The target is a response regulator from Hyphomicrobiales, and the sequence used here may be a single domain of the protein. The binding site combines a helix near its C-terminus with neighbouring loops and short stretches of strand.

Target sequence: MDSPSLRGLSILIVEDEPLIALDLALILQREGAQVTTTQTLRQALVLVEHDGLAAAILDRALGNGDCQELCGRLVARGIPFMIYSGFPAQGGACERGLYLAKPAHPATIVDAMVRVLREHRSGC

The binder is a nanobody (VHH) of 114 residues. Both chains are numbered sequentially, without an antibody numbering scheme.

Starting design: DVQLQESGGGLVQAGGSLRLSCAASGSISSFFTIGWWRQAPGKEREFVARIFRDGDTALADSVKGRFTISIDSAENTLALQMNRLKPEDTAVYYCFAISRGAYWGQGTQVTVSS

Predicted complex (target, then binder):
């Protein structure tokens, strides 16, 4: 029996579609992650400053805001992240994240999160 | 949470060697990963080397063959042995770990004079 691949890791989900956020949370929690979710860029900017965050997964399009400020904070804090979105990031700090196109199979989402953590996709 | 403290930085001439150490407040063997990043003046922070929980290692191409990364489990320290140093290796070197979260040390300055 294998240990959960994300055991004990604190992961932030930033996703304004509630059912997608719930699905992501269940997928990552099944792999042992401790998950925090938010639907707004404003709350995400607060949460990203919280100690003990290992990684983030975020949608590029969050309501009326642009994710570049959030990606900039993730890069500055050295927190690896994935962009889970219909479109890849164009320029700026968000290009430092690993892009994964919506929709993706649960196993693909887990594999991408493990790659994000192993490659540290916030500064390479 | 986890505290990381670097030591071993300093001034060295090109071609010389330095050994950096990182002391951790938690058991390094239980971390998801631990490693080194560096930041030169006016540049973005860049990956140097890391060790994963499964023992696998990775080094940046720019340091392969010159730098060696290792863990001393008995001392609970991470080490970076830096040989054949070049002026372009001048940077602040940061210890980095992922356990519950992502944690960074305060950094130690390495200066390589030509």
């Amino acid at each position: 029996m294998d240990s959960p691949s994300l055991r004990g890791l604190s992961i932030l989900i930033v996703e304004d579609e509630p059912l997608i956020a719930l699905d992501l949370a269940l997928i990552l929690q099944r792999e042992g992650a401790q998950v925090t979710t938010t639907q707004t860029l404003r709350q995400a900017l607060v949460l990203v400053e919280h100690d003990g965050l290992a990684a983030a997964i975020l949608d590029r399009a969050l309501g009326n805001g642009d994710c570049q400020e959030l990606c900039g904070r993730l890069v500055a804090r050295g927190i690896p992240f994935m962009i889970y979105s219909g479109f890849p990031a164009q320029g700026g700090a968000c290009e430092r994240g690993l892009y994964l196109a919506k929709p993706a199979h649960p196993a693909t989402i887990v594999d991408a999160m493990v790659r994000v953590l192993r490659e540290h996709r916030s500064g390479c | 949470d986890v505290q990381l403290q670097e030591s071993g930085g300093g001034l060295v001439q090109a071609g010389g060697s330095l050994r950096l150490s990182c002391a951790a407040s938690g058991s390094i063997s239980s971390f998801f990963t631990i490693g080194w990043w560096r930041q030169a003046p006016g540049k973005e922070r860049e990956f140097v080397a890391r060790i994963f929980r499964d023992g696998d290692t990775a080094l940046a191409d720019s340091v392969k063959g010159r730098f060696t990364i290792s863990i001393d489990s008995a001392e609970n320290t991470l080490a970076l042995q830096m040989n054949r140093l070049k002026p372009e290796d001048t940077a602040v070197y940061y210890c980095f770990a992922i356990s519950r979260g992502a944690y960074w040390g305060q950094g130690t300055q390495v200066t390589v004079s030509s």

All structures and outcomes here are computed, and none has been confirmed by experiment. Each variant makes one replacement in the running best, initially the starting design, and is compared with it.

## Variant 1: F52W

F52W enlarges an aromatic residue in CDR2, where the phenylalanine packs against target R118. Verdict: predicted to be destabilizing for binding. The variant has no reliable docked structure, so its contacts are unknown. Tryptophan often pairs well with arginine, but its larger ring may not fit here. F52 stays.

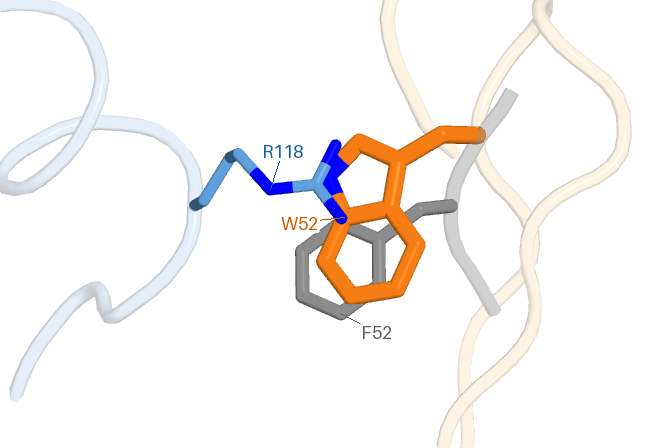
F52W beside target R118, with the old side chain in gray, the new one in orange and target residues in blue. The close-ups each come from a single predicted structure, whose polar contacts are dashed; only those that persist from model to model count as bonds in the text.

## Variant 2: I98Q

I98Q puts a polar amide in CDR3, where the isoleucine rests against target L117. In this variant, the interaction with the target is predicted to be greatly weakened. No dependable binding arrangement emerges. Glutamine is probably costly to bury against a leucine without hydrogen-bond partners, and I98 is kept.

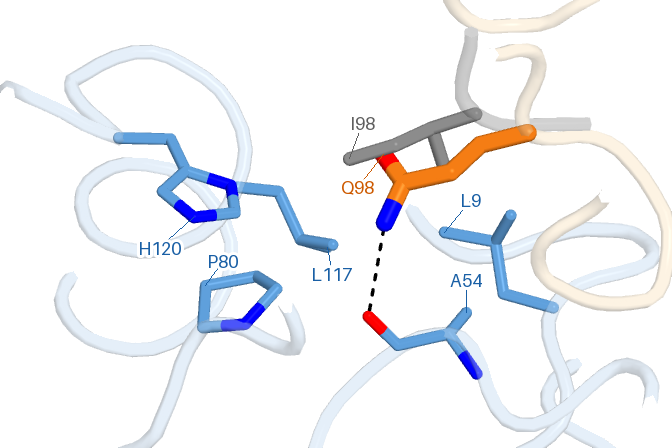
I98Q with target L9, A54, P80, L117 and H120.

## Variant 3: G101W

The binder is changed by G101W, at a CDR3 glycine that only grazes target G52, L53 and A54. What follows for predicted binding is severe impairment. The binder's placement becomes uncertain. Light contact need not mean spare room: the loop may pass too close to the target for a side chain, or need backbone angles that suit glycine. G101 stays.

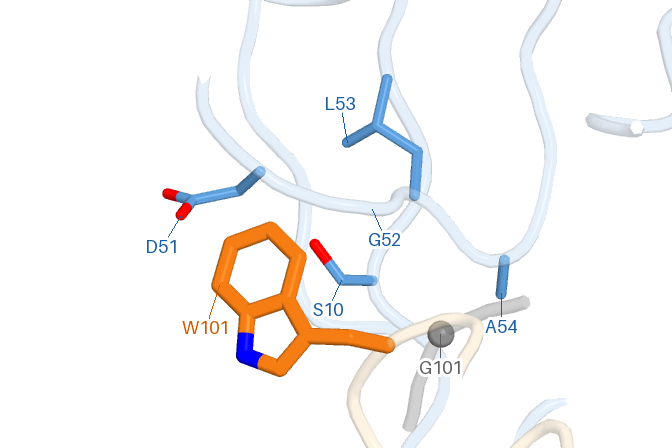
G101W with target S10, D51, G52, L53 and A54.

## Variant 4: D54A

D54A removes a CDR2 carboxylate that forms a salt bridge with target R118. Carrying it, the binder is expected to bind far less well than the running best. The complex cannot be modelled with confidence. Alanine has no way to pair with the arginine's charge, which suggests that this acid matters even with binder D56 also bridging to R118. The replacement is dropped.

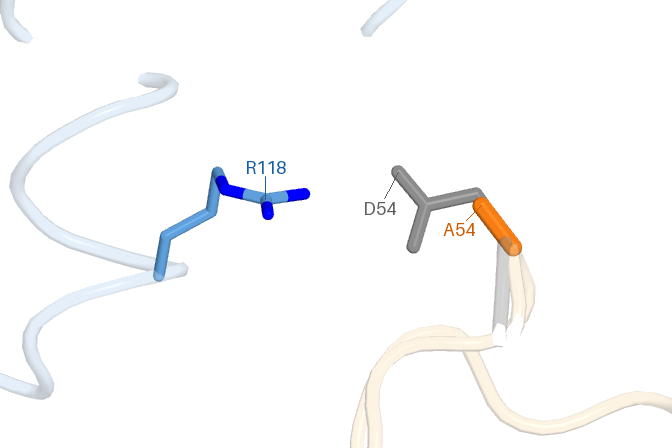
D54A near target R118, with the variant laid onto the earlier design's pose.

## Variant 5: R50E

R50E reverses a charge in CDR2. The arginine hydrogen-bonds to the backbone of target R118 and lies against target E119. Honestly, the mutant looks like an improvement in predicted binding.

E50 forms a salt bridge with target R121, and framework residue W37 now packs against that same arginine. This end of the target helix presents both R118 and R121, so a well-placed acid probably suits it better than another positive charge. R50E becomes the running best.

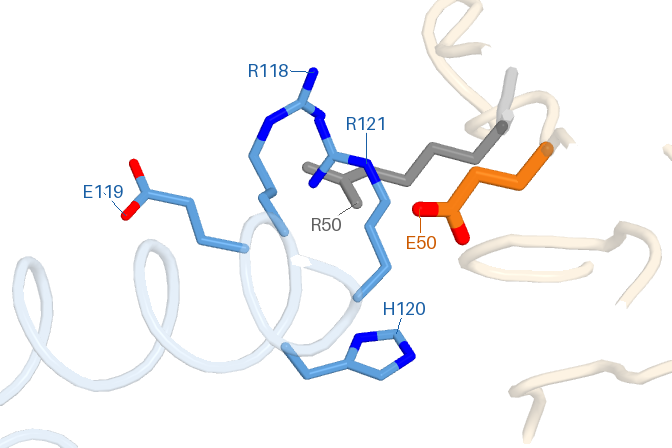
R50E with target R118, E119, H120 and R121.

## Variant 6: G101P

G101P puts proline in place of the CDR3 glycine that brushes target G52, L53 and A54. Verdict: strongly destabilizing for predicted binding. No trustworthy complex results. Proline is much smaller than tryptophan, but it restricts the backbone and removes its amide hydrogen, so the loop may be unable to take its binding shape. The glycine is retained.

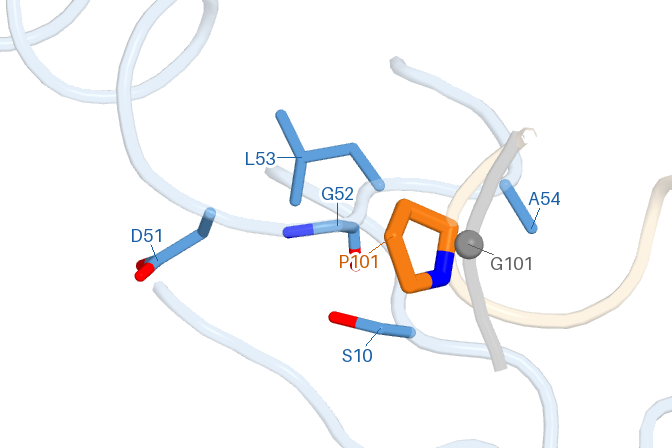
G101P with target S10, D51, G52, L53 and A54, the variant laid onto the earlier design's pose.

## Variant 7: E50D

E50D shortens by one carbon the CDR2 acid that bridges to target R121. In this variant, the modelled interaction is much weakened.

D50 still forms the salt bridge and also packs against R121, so the contacts do not explain the loss. Possibly the shorter side chain reaches its partner only with poorer geometry. A salt bridge in a model is evidently no guarantee of a good outcome. E50 stays.

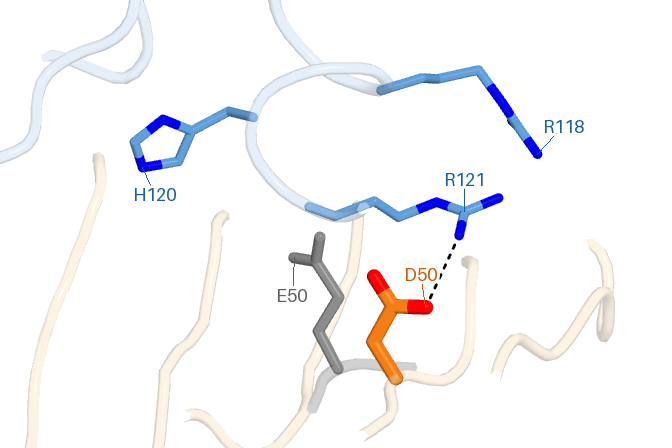
E50D with target R118, H120 and R121.

## Variant 8: T57I

The binder is changed by T57I, at a CDR2 threonine with no consistent contact with the target. What follows for predicted binding is essentially no net effect. The isoleucine makes no consistent contact either, so its extra hydrophobic surface probably has nothing on the target to cover. The running best keeps T57.

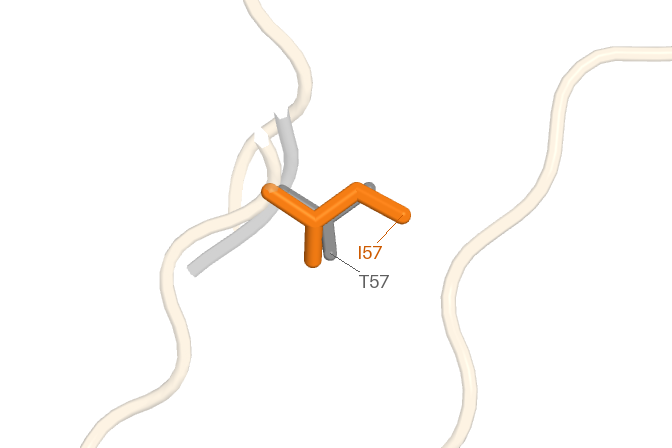
T57I, with no target residue close enough to be drawn.

## Variant 9: Y103F

Y103F removes the hydroxyl from a CDR3 tyrosine that lies against target G52. Carrying it, the binder is impaired in predicted binding relative to the running best.

F103 only skims G52, and binder I98 loses a contact it had with target P80. The hydroxyl may help seat the ring and the surrounding loop, although no hydrogen bond from it to the target is seen. Y103 is kept.

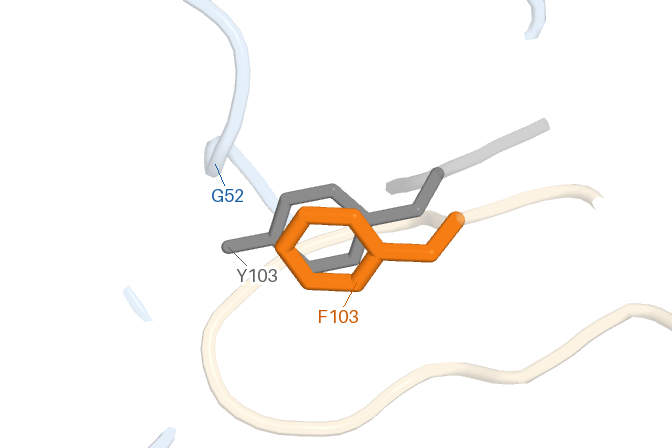
Y103F beside target G52.

## Variant 10: F32L

F32L swaps an aromatic ring in CDR1 for an aliphatic side chain. The phenylalanine packs against target L9, L117 and R118, spanning the N-terminal region and the helix. Honestly, the prediction makes this mutant look like a big step backward. Its docking is unresolved. Leucine is hydrophobic too, but it may be too small to span these residues and has no flat face to offer the arginine. F32 stays.

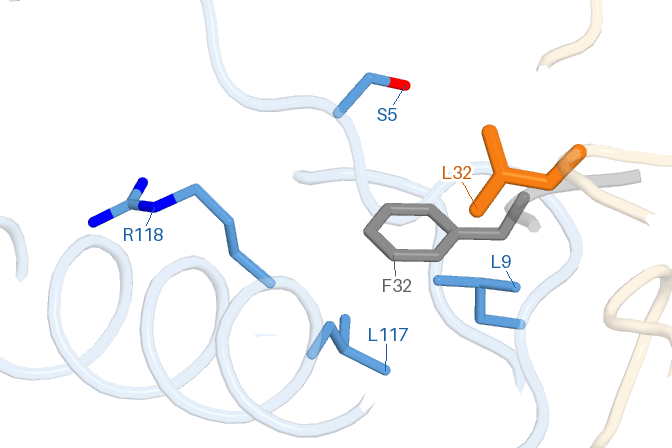
F32L with target S5, L9, L117 and R118.

## Variant 11: A102I

A102I enlarges a CDR3 residue whose backbone hydrogen-bonds to the backbone of target L53. Verdict: predicted to be stabilizing for binding.

I102 packs against target A54 and P80, and the backbone bond is no longer seen. Elsewhere, binder I98 leaves P80 and contacts target H120, binder E50 gains a hydrogen bond to H120, and binder R53 settles against target R7. Framework W104 loses its hydrogen bond to the backbone of target R77. The isoleucine probably covers a small nonpolar patch that alanine leaves open, though the wider rearrangement may contribute too. A102I joins R50E in the running best.

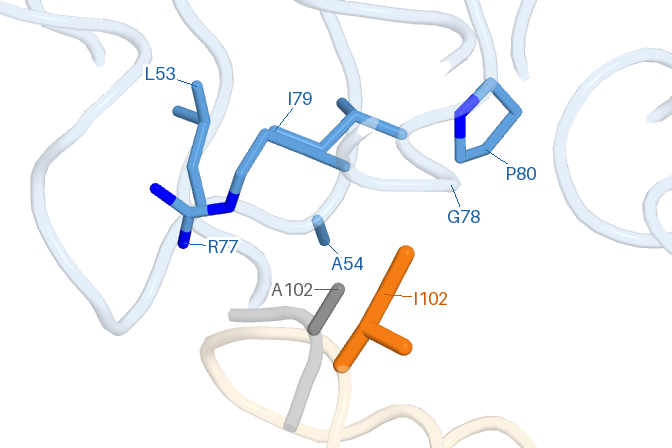
A102I with target L53, A54, R77, G78, I79 and P80.

## Variant 12: F32I

F32I places a branched aliphatic residue in CDR1, where the phenylalanine sits against target L9, L117 and R118. In this variant, the interaction is computed to be sharply weakened. The model offers no convincing bound structure. Together with F32L, this suggests that the spot needs the size or flatness of the ring as well as its hydrophobicity. F32 is retained.

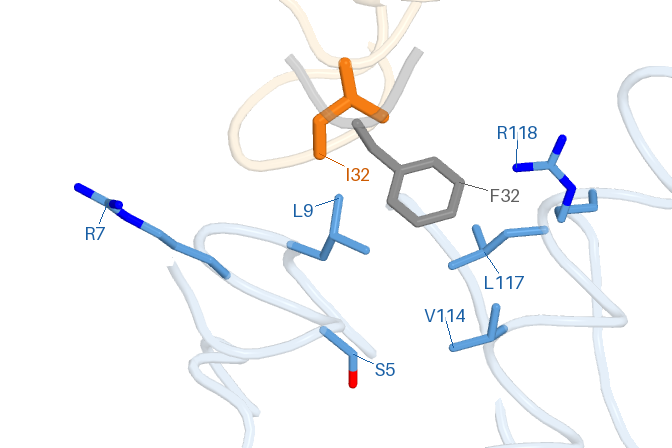
F32I with target S5, R7, L9, V114, L117 and R118.

## Variant 13: S99Y

The binder is changed by S99Y, at a CDR3 serine in slight contact with target G8, L9 and A54. What follows for binding is a predicted impairment.

Despite its size, Y99 touches the same residues just as lightly. Meanwhile, target H120 loses its packing with binder W37 and its hydrogen bond with binder E50. The ring may nudge the binder away from H120 while adding nothing locally. S99 stays.

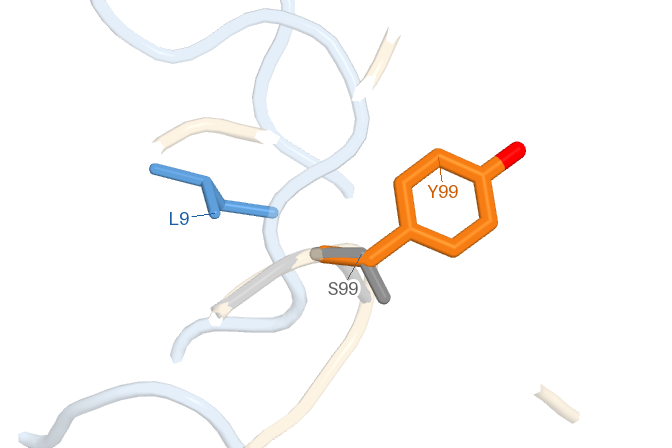
S99Y beside target L9.

## Variant 14: D54E

D54E lengthens a CDR2 acid by one carbon. In the running best, the aspartate now makes only marginal contact with target R118, its salt-bridge partner in the starting design. Carrying the replacement, the binder is improved in predicted binding.

E54 restores the salt bridge, and the neighbouring binder R53 gains a hydrogen bond to the backbone of target S5. The extra length probably lets the carboxylate reach R118 as the binder now sits. D54E is carried forward with R50E and A102I.

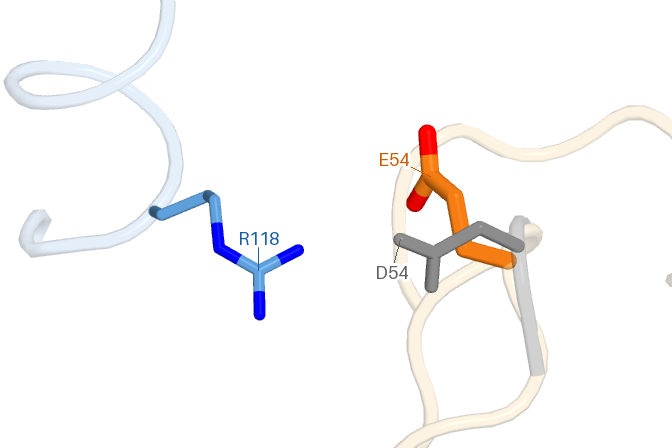
D54E beside target R118.

## Variant 15: G101N

G101N adds a small polar side chain to the CDR3 glycine lying lightly against target G52, L53 and A54. Honestly, this mutant looks like a step backward for modelled binding.

N101 packs against target G52, while binder I98 gains contact with target L117 and binder W104 with target C124. These gains do not explain the decline. Asparagine can adopt some backbone angles typical of glycine, which may be why its penalty is milder than that of tryptophan or proline, though each was tried in a different running best. G101 stays.

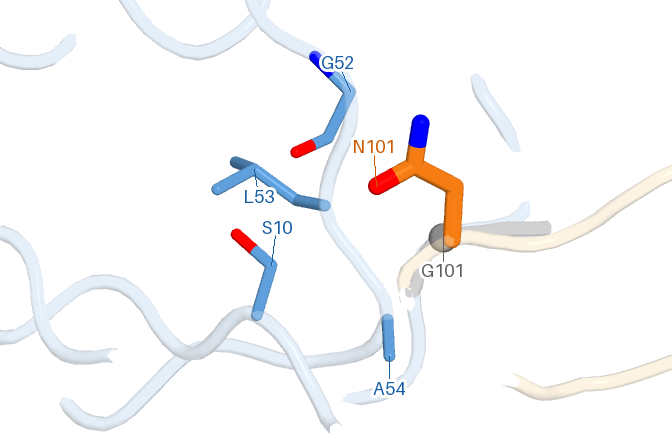
G101N with target S10, G52, L53 and A54.

## Variant 16: E50T

E50T puts a short, neutral residue in place of the CDR2 glutamate that hydrogen-bonds to target H120 and forms a salt bridge with target R121. Verdict: predicted to be heavily destabilizing for binding. The binder docks differently, and T50 has no lasting contact with the target. Threonine lacks both the charge and the reach of glutamate, which probably help fix the binder's orientation. E50 is kept.

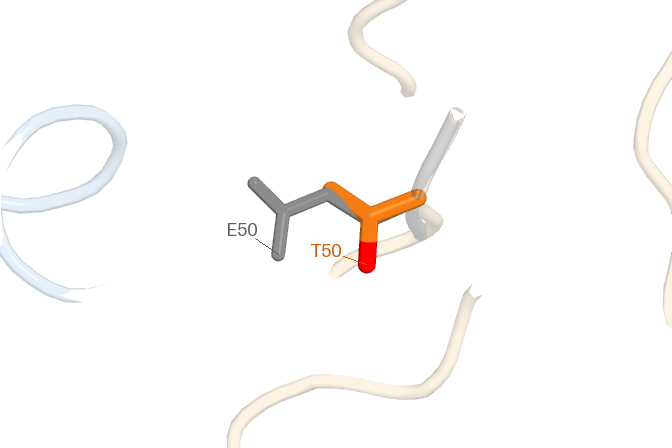
E50T with the old binder laid onto the new pose and no target residue close enough to be drawn.

## Variant 17: E50R

E50R returns the starting arginine to CDR2, replacing the glutamate that engages target H120 and R121. In this variant, the predicted interaction is greatly weakened.

R50 again hydrogen-bonds to the backbone of target R118, but it replaces neither of the glutamate's interactions, and binder F96 and I98 both lose their packing against H120. The preference for glutamate therefore persists alongside A102I and D54E, probably in part because arginine cannot complement R121. E50 stays.

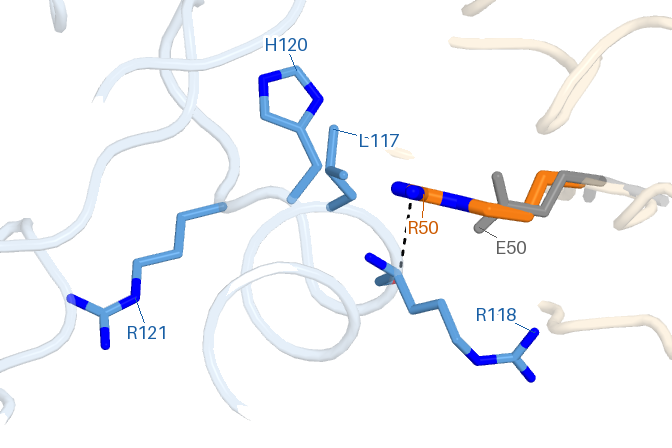
E50R with target L117, R118, H120 and R121.

## Variant 18: E54W

The binder is changed by E54W, at the CDR2 glutamate that forms a salt bridge with target R118. What follows is a large impairment of predicted binding. W54 does pack against R118, but the charge pairing is gone. With neutral residues both small and large faring badly here, the negative charge is probably what counts. E54 is retained.

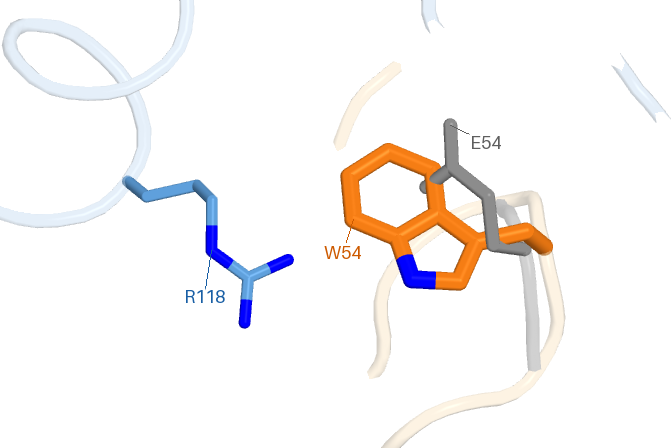
E54W beside target R118.

## Variant 19: E50G

E50G removes the CDR2 side chain that reaches target H120 and R121. Carrying it, the binder is expected to be much impaired in binding relative to the running best. It finds no well-defined position on the target. Glycine supplies neither interaction and may also loosen the binder's backbone. The replacement is dropped.

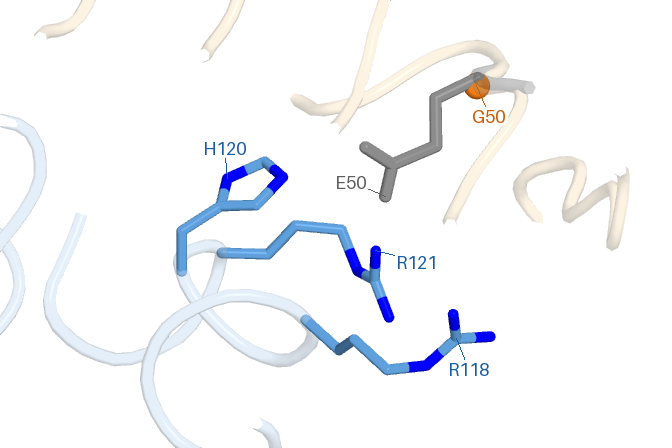
E50G with target R118, H120 and R121, the variant laid onto the earlier design's pose.

## Resulting design

The best design overall is R50E/D54E/A102I. It is predicted to bind far better than the starting design, and its interface is modelled with confidence.

Final sequence: DVQLQESGGGLVQAGGSLRLSCAASGSISSFFTIGWWRQAPGKEREFVAEIFREGDTALADSVKGRFTISIDSAENTLALQMNRLKPEDTAVYYCFAISRGIYWGQGTQVTVSS

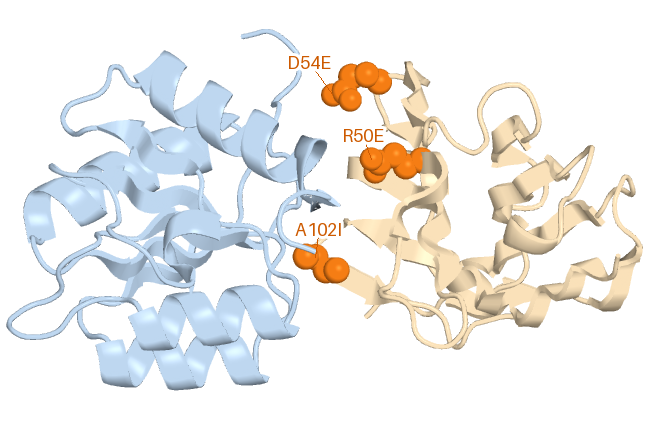
The whole final complex, with the target in pale blue, the binder in pale orange and the side chains that differ from the start as orange spheres.

## What the target wants from a binder

The predictions favor acids and aromatic rings gathered around the target's C-terminal helix. Target R118 forms salt bridges with binder E54 and D56 and packs against binder F32 and F52. Target R121 pairs with binder E50 and lies against framework W37 and F47. Target H120 hydrogen-bonds to E50 and is covered by binder W37, F96 and I98. Reach appears to matter along with charge, since glutamate outperforms aspartate at both binder positions 50 and 54.

On the binder, the predictions also favor phenylalanine at 32, against target L9 and L117, and at 52. In CDR3 they favor isoleucine at 98, serine over tyrosine at 99, glycine at 101, isoleucine at 102 against target A54, and tyrosine over phenylalanine at 103. At the edge of the site, binder R53 hydrogen-bonds to the backbone of target S5 and R7, and binder R100 to target Q34 and, backbone to backbone, S10. Neither arginine is varied, so their importance is untested.

The predictions argue against neutral or positive residues at binder position 50, neutral ones at 54, aliphatic substitutes for F32, a larger ring at 52 and a polar residue at 98. They also discourage adding bulk at 99 or 101 merely because those positions touch the target so lightly.